Client: The target is a polymerase nucleotidyl transferase domain-containing protein from Clostridia, and the design is a 71-residue minibinder.

Target: MAGTTAQERLTSVLRDFKRGVEEIYGHRLKRIVLYGSHARGDAREDSDVDILLILGDPVNSADERAKLSELILELCLEHDVVLSVLPIGESTYATGKQPFLRNVRREGVVVA

Starting design: MKKKRRRREIIKEVKKKMNEFFEENEELIERILNGEDDDEDDEADRFLLAFLPEEAHYIRRLLREVKEEEQ

This is the structural model for those sequences.
């Protein structure tokens, strides 16, 4: 077993990420969904933490990433993890039929 | 003294590269996320899945460079 467990790092980074995006977005923040290997339970020690960030419409991906980049990079450094964050609009998440979104809705774990 | 300045410079460089990538691909990313491409197969999802690893690559590079500077 590693000293600080992968689960403890995951829990800590998600808590700090949630706090950070709540500060940035306020009521625009609709949901945070963990997906990928951590959501499936087959993550390895160096697996990315994959997050779908659902925001109130309208959403422009470049604008949202510009708002998020400092938070993401500081959390990666602080927790020694790789965060991969994809912002999308609430309507896209609710109605999108792309296989990626279907997999996230099926396998994802709602964090907030 | 030099470590804090170098860390900020590395973060700034990574932010710049990530922002440029997203700006250069903004229209394609928005079409994929909004489902406006034709619906035939999962090519849009494959692009997103290739794109996300590129972002992770830049972040892994950041983590490595900062650790090397702090040793």
């Amino acid at each position: 077993m590693a000293g600080t467990t992968a689960q403890e790092r995951l829990t800590s980074v998600l808590r700090d990420f949630k706090r950070g995006v709540e500060e940035i977005y306020g009521h625009r923040l609709k949901r945070i969904v963990l997906y990928g290997s951590h959501a499936r339970g087959d993550a390895r020690e160096d697996s990315d933490v994959d997050i779908l960030l659902i925001l109130g419409d309208p959403v422009n991906s470049a604008d949202e990433r510009a708002k998020l980049s400092e938070l993401i990079l500081e959390l990666c450094l602080e927790h020694d993890v790789v965060l991969s964050v994809l912002p999308i609009g609430e309507s896209t998440y609710a109605t999108g039929k792309q296989p990626f979104l279907r997999n996230v809705r099926r396998e994802g774990v709602v964090v907030a | 003294m030099k470590k804090k300045r170098r860390r900020r410079e590395i973060i700034k460089e990574v932010k710049k590269k990530m922002n440029e990538f997203f700006e250069e691909n903004e229209e394609l990313i928005e079409r994929i996320l909004n489902g406006e491409d034709d619906d035939e197969d999962d090519e849009a999802d494959r692009f997103l899945l290739a794109f996300l690893p590129e972002e992770a690559h830049y972040i892994r590079r950041l983590l490595r460079e900062v650790k090397e500077e702090e040793q």

How does it sit?

Consultant: Every structure and binding change here is a computer prediction, not a measurement. Two binder helices lie against the target. The binder's Ile11, Val14, Met18, Leu62, Leu63 and Val66 cover a helical patch formed by target Leu73 and Leu77, while binder Leu33 meets a strand at target Leu86 and Ile88. Binder Glu55, Arg60 and Lys67 form salt bridges with target Arg65, Asp48 and Asp80, respectively.

Client: Binder Glu30 touches target Asn60 and hydrogen-bonds to the backbone of target Ser61. Would you expect Glu30Asp to loosen the hold?

Consultant: No, the predicted hold is unchanged. The shorter aspartate keeps that bond and rests against target Ser61 instead. The starting design remains the template, our best so far.

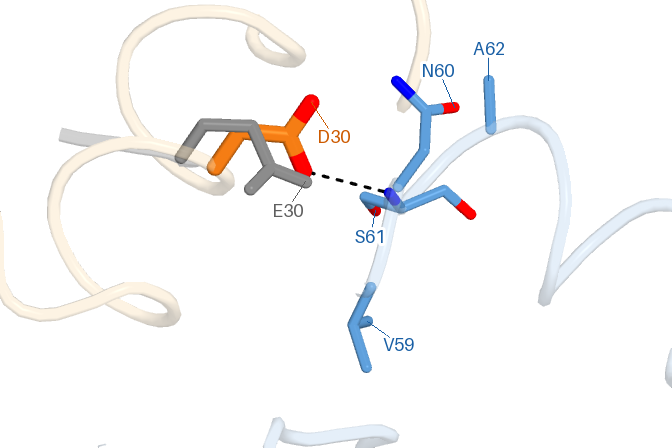
Glu30Asp near target Asn60 and Ser61, with the old side chain gray, the new one orange and target residues blue. The close-ups each come from a single predicted structure, whose polar contacts are dashed; the text follows the consensus of the predictions, so the two can differ.

Client: Binder Ile11 touches target Leu77, and binder Glu55 pairs with target Arg65. Changing Glu30 too, would Ile11Phe + Glu30Gln + Glu55Asp tighten or loosen the grip?

Consultant: Tighten it, in the model, so this mutant becomes the template. Phe11 spreads across target Glu70, Leu73, Glu74 and Leu77. Binder Gln30 hydrogen-bonds to target Ser61, and Asp55 keeps the salt bridge. The ring's wider coverage may explain the gain, but no edit is isolated.

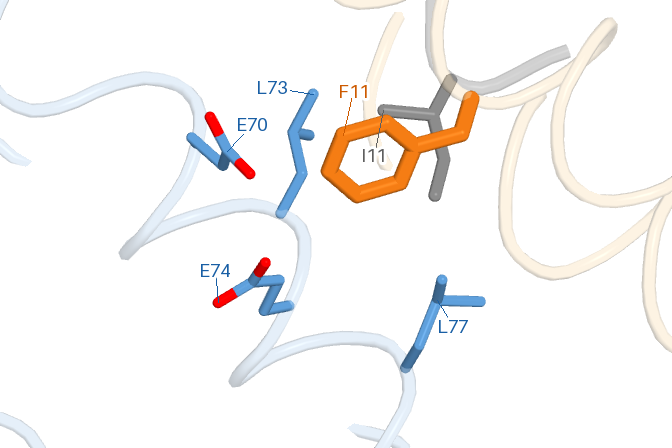
Ile11Phe beside target Glu70, Leu73, Glu74 and Leu77.

Client: Binder Asn19 touches target Ala66 and hydrogen-bonds to target Ser69, while binder Leu52 meets target Phe100. Does Asn19Phe + Leu52Arg weaken or strengthen binding?

Consultant: It weakens predicted binding, and the mutant cannot be placed reliably. Losing a hydrogen bond or putting charge against a hydrophobic surface could each be responsible.

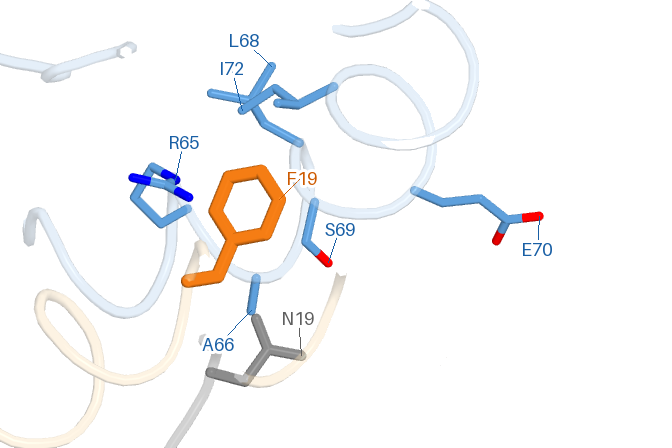
Asn19Phe, overlaid on the template's pose, near target Ala66 and Ser69.

Client: Binder Phe22 lies against target Ala62 and Arg65, and binder Lys67 pairs with target Asp80. True or false: Phe22Met + Lys67Glu would cost some binding.

Consultant: True, and the predicted loss is large. There is no dependable structure to inspect, but removing the ring may reduce packing, and glutamate may repel target Asp80.

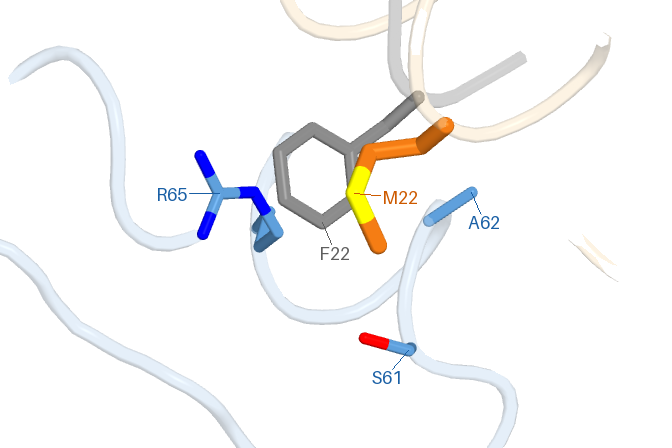
Phe22Met beside target Ser61, Ala62 and Arg65.

Client: Binder Val66 touches target Leu77. Does the Val66Leu mutant bind more tightly or more loosely than the template?

Consultant: Far more loosely, by prediction. Its placement is uncertain, so contacts cannot explain this. Leucine is longer and branches differently, and perhaps there is no room for it.

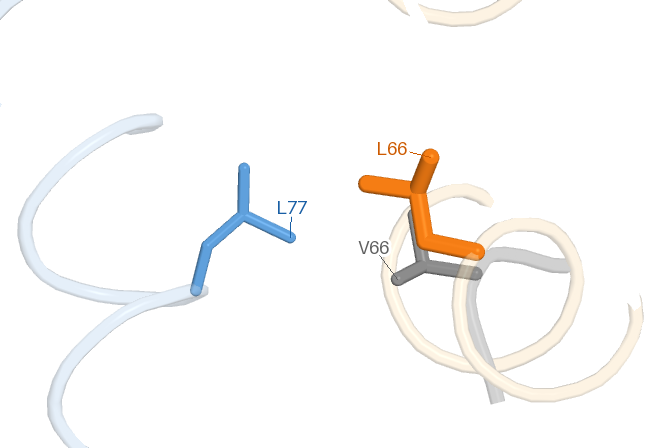
Val66Leu beside target Leu77.

Client: Back to binder Phe22, against target Ala62 and Arg65. Is the effect of Phe22Trp on affinity positive, negative, or null?

Consultant: Positive, with a large computed gain, and this mutant becomes the template. Trp22 keeps those partners and adds target Ser61 and Leu86, while binder Lys15 gains contact with target Ser69 and Glu70. The larger ring probably fills space between the target's helix and strand.

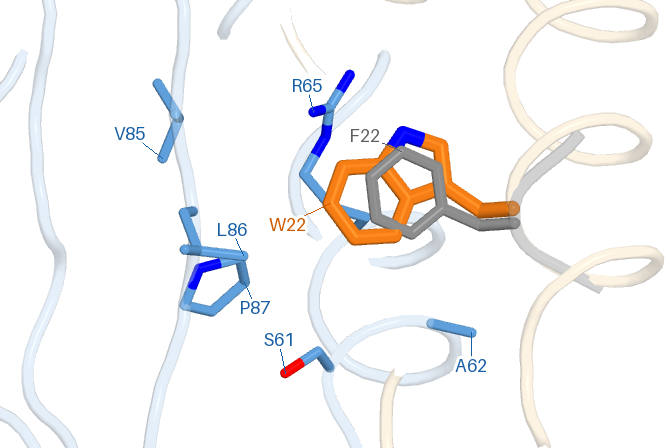
Phe22Trp among target Ser61, Ala62, Arg65 and Leu86.

Client: Binder Pro53 has no lasting target contact, and binder Arg60 pairs with target Asp48. Would you expect Pro53Ala + Arg60Lys to loosen the hold?

Consultant: No, the modelled hold tightens, and both edits join the template. Lys60 keeps the salt bridge and adds contact with target Val82, while Ala53 stays off the interface. Binder Leu33 gains contacts with target Leu86 and Gln98, and binder Leu49 with target Phe100. Replacing proline may steady the second helix, though the edits come together here.

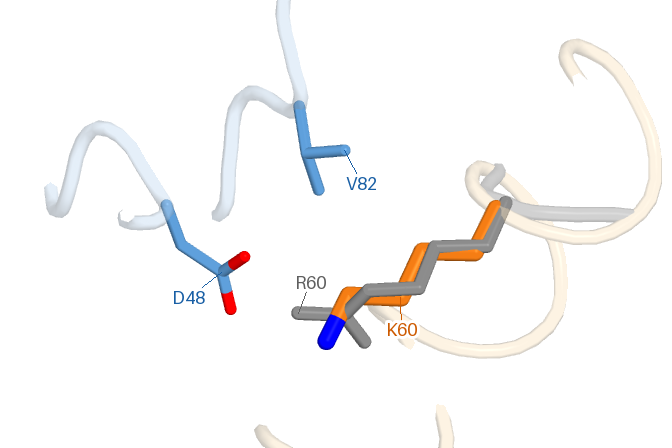
Arg60Lys beside target Asp48 and Val82.

Client: Binder Phe11 covers the patch around target Leu73, binder Leu48 meets target Phe100, and binder Ala56 grazes target Asp48 and Val82. Would Phe11Trp + Leu48Glu + Ala56Lys tighten or loosen the grip?

Consultant: Loosen it greatly, the model predicts, leaving no trustworthy arrangement. Glutamate may suit target Phe100 poorly, or either larger side chain may crowd the interface.

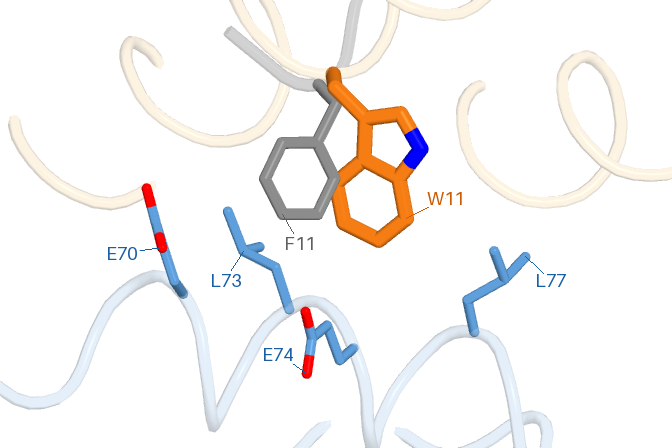
Phe11Trp beside target Glu70, Leu73, Glu74 and Leu77.

Client: Binder Glu26 contacts target Asn60 and Ala62, near the like-charged target Asp63. Binder Gln30 bonds to target Ser61, and binder Lys60 meets target Asp48 and Val82. Does Glu26Lys + Gln30Glu + Lys60Arg weaken or strengthen binding?

Consultant: Neither; predicted binding is steady, and the template stays. Lys26 forms a salt bridge with target Asp63, and Glu30 keeps the backbone bond. However, Arg60 loses target Val82, and binder Glu23 now lies near target Asp63, so gains and losses may cancel.

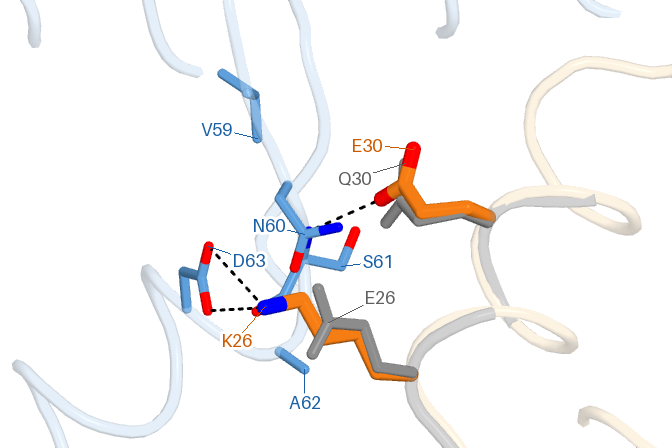
Glu26Lys + Gln30Glu near target Asn60, Ser61, Ala62 and Asp63.

Client: Binder Leu63 touches target Leu77. True or false: Leu63Lys would cost some binding.

Consultant: False; predicted binding is retained, with no change of template. Lys63 lies against target Asp80 and Val81, forming a salt bridge with the aspartate as binder Lys67 loses its own. That looks like an even trade.

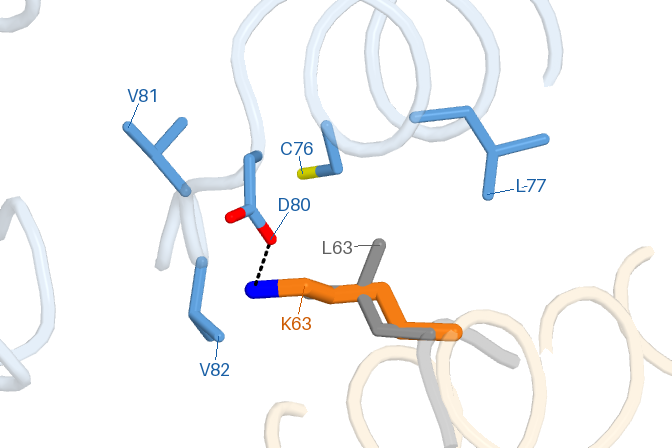
Leu63Lys near target Leu77, Asp80 and Val81.

Client: Binder Arg61 has no regular target partner, whereas Leu63 has target Leu77. Does Arg61Leu + Leu63Lys bind more tightly or more loosely than the template?

Consultant: Neither; it is expected to bind about as well. Lys63 makes the same trade and also hydrogen-bonds to the backbone of target Val81. Binder Leu61 finds no partner, which probably explains why it adds little.

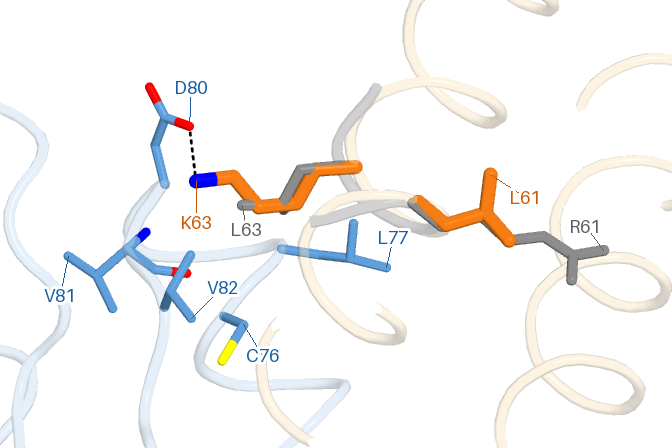
Arg61Leu + Leu63Lys with target Leu77, Asp80 and Val81.

Client: Binder Lys60 meets target Asp48 and Val82. Is the effect of Lys60Arg alone positive, negative, or null?

Consultant: Null, as computed, so lysine stays. Arginine keeps the salt bridge but loses target Val82. Either positive residue seems to serve, which suggests that Pro53Ala mattered more in the earlier pair.

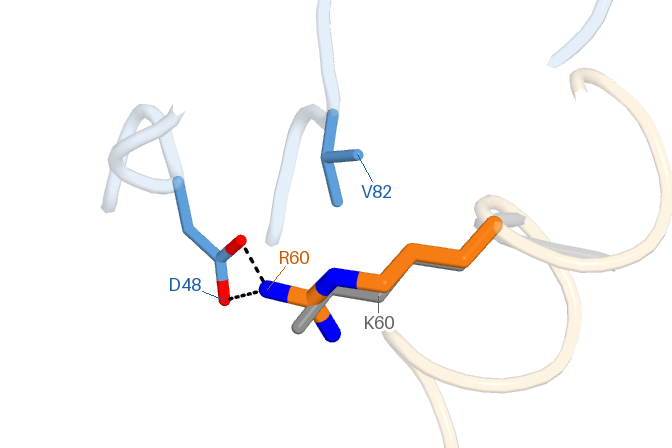
Lys60Arg beside target Asp48 and Val82.

Client: Binder Ile29 has no stable target contact, binder Gly35 brushes target Gln98, and binder Leu63 meets target Leu77. Would you expect Ile29Asn + Gly35Asn + Leu63Phe to loosen the hold?

Consultant: Yes, the predicted hold loosens. Phe63 reaches target Cys76, Leu77, Asp80, Val81 and Val82, while neither asparagine gains a partner. Binder Asn19 and Glu26 lose their hydrogen bonds to target Ser69 and Asn60, although Glu26 gains one to target Ser61. These mixed changes do not settle the cause; losing Ile29 might also disturb the binder's own packing.

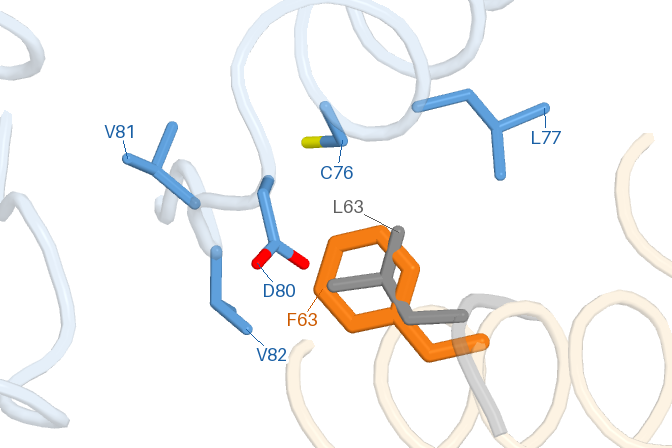
Leu63Phe among target Cys76, Leu77, Asp80, Val81 and Val82.

Client: Binder Ile32 hydrogen-bonds through its backbone to target Gln98. Would Ile32Val tighten or loosen the grip?

Consultant: Neither, likely, going by the model. Valine keeps the bond, as one would expect of a contact made by the backbone.

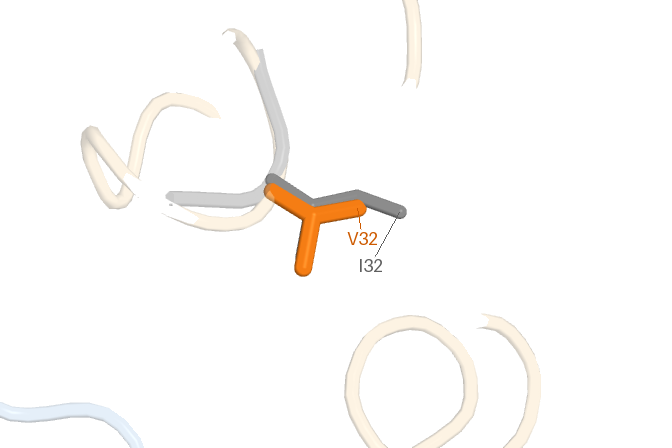
Ile32Val, with no target residue near enough to be drawn.

Client: Gly35, in the binder's loop, only skims target Gln98. Does Gly35Asp weaken or strengthen binding?

Consultant: Neither; computed binding is steady, and the template stands. Aspartate makes the same faint contact, so this position seems peripheral.

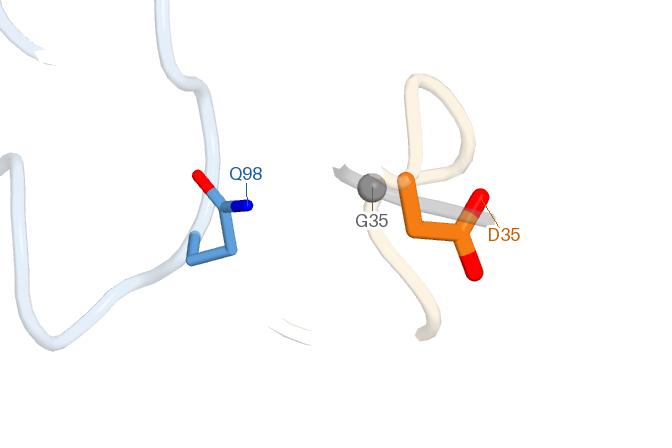
Gly35Asp near target Gln98.

Client: Binder Glu23 lacks a steady partner, binder Leu52 now rests on target Leu86, and binder Lys60 meets target Asp48 and Val82. True or false: Glu23Thr + Leu52Arg + Lys60Phe would cost some binding.

Consultant: True; predicted binding falls sharply, and the bound geometry is unclear. Phenylalanine cannot keep the salt bridge. Leu52Arg again appears in a weaker mutant, which makes it a suspect without isolating it.

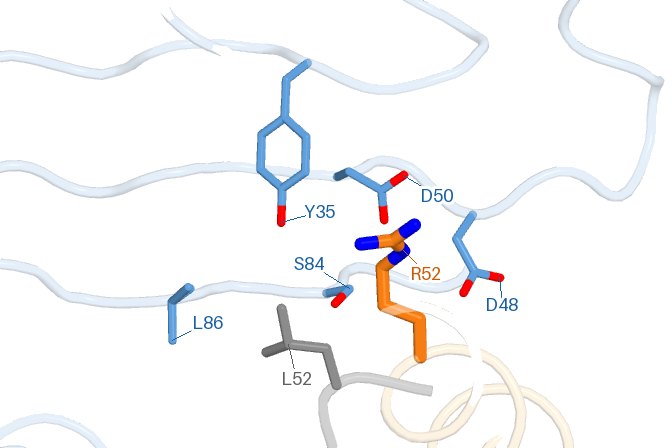
Leu52Arg near target Tyr35, Asp48, Asp50, Ser84 and Leu86.

Client: Binder Met18 touches target Leu73, binder Trp22 spans target Ala62 and Leu86, and binder Leu48 meets target Phe100. Does Met18Trp + Trp22Arg + Leu48Phe bind more tightly or more loosely?

Consultant: Far more loosely, in the prediction, with no reliable placement. Arg22 gives up the favorable ring and may repel target Arg65, though the new aromatic residues could also clash.

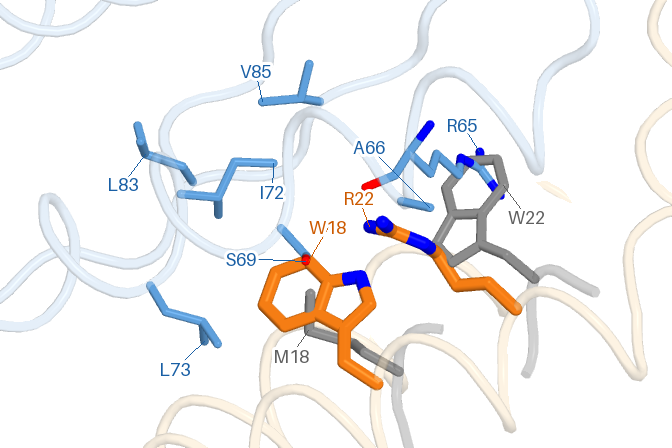
Met18Trp + Trp22Arg near target Arg65, Ser69, Ile72 and Leu73.

Client: Which design comes out best?

Consultant: The template carrying Ile11Phe + Phe22Trp + Glu30Gln + Pro53Ala + Glu55Asp + Arg60Lys. It is predicted to bind far better than the start, and its interface is modelled with confidence.

Final design: MKKKRRRREIFKEVKKKMNEFWEENEELIQRILNGEDDDEDDEADRFLLAFLAEDAHYIKRLLREVKEEEQ

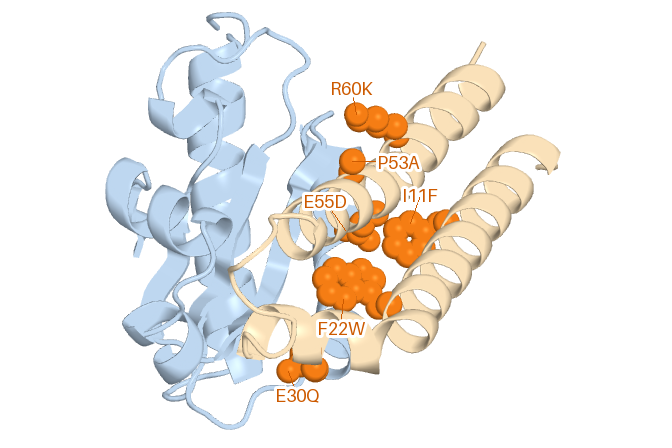
The final complex, with the target pale blue, the binder pale orange and side chains that differ from the start as orange spheres.

Client: What does this target want from a binder?

Consultant: The predictions favor hydrophobic cover for target Leu73 and Leu77, supplied by binder Phe11, Val14, Met18, Leu62 and Val66, and for target Leu86 and Phe100, supplied by binder leucines 33, 48, 49 and 52. The clearest single gain is tryptophan at binder position 22, reaching from the target's helix to its strand.

Around these, they favor an acidic residue at binder position 55 for target Arg65, lysine or arginine at 60 for target Asp48, and lysine at 67 or 63 for target Asp80. Alanine probably suits position 53 better than proline, and positions 30, 32 and 35 tolerate modest changes.

They disfavor leucine at binder position 66. Less certainly, since the evidence comes from combined edits, they disfavor charge at 22, 48 or 52, replacing Asn19 with a bulky ring, and removing the positive partners of the target's aspartates.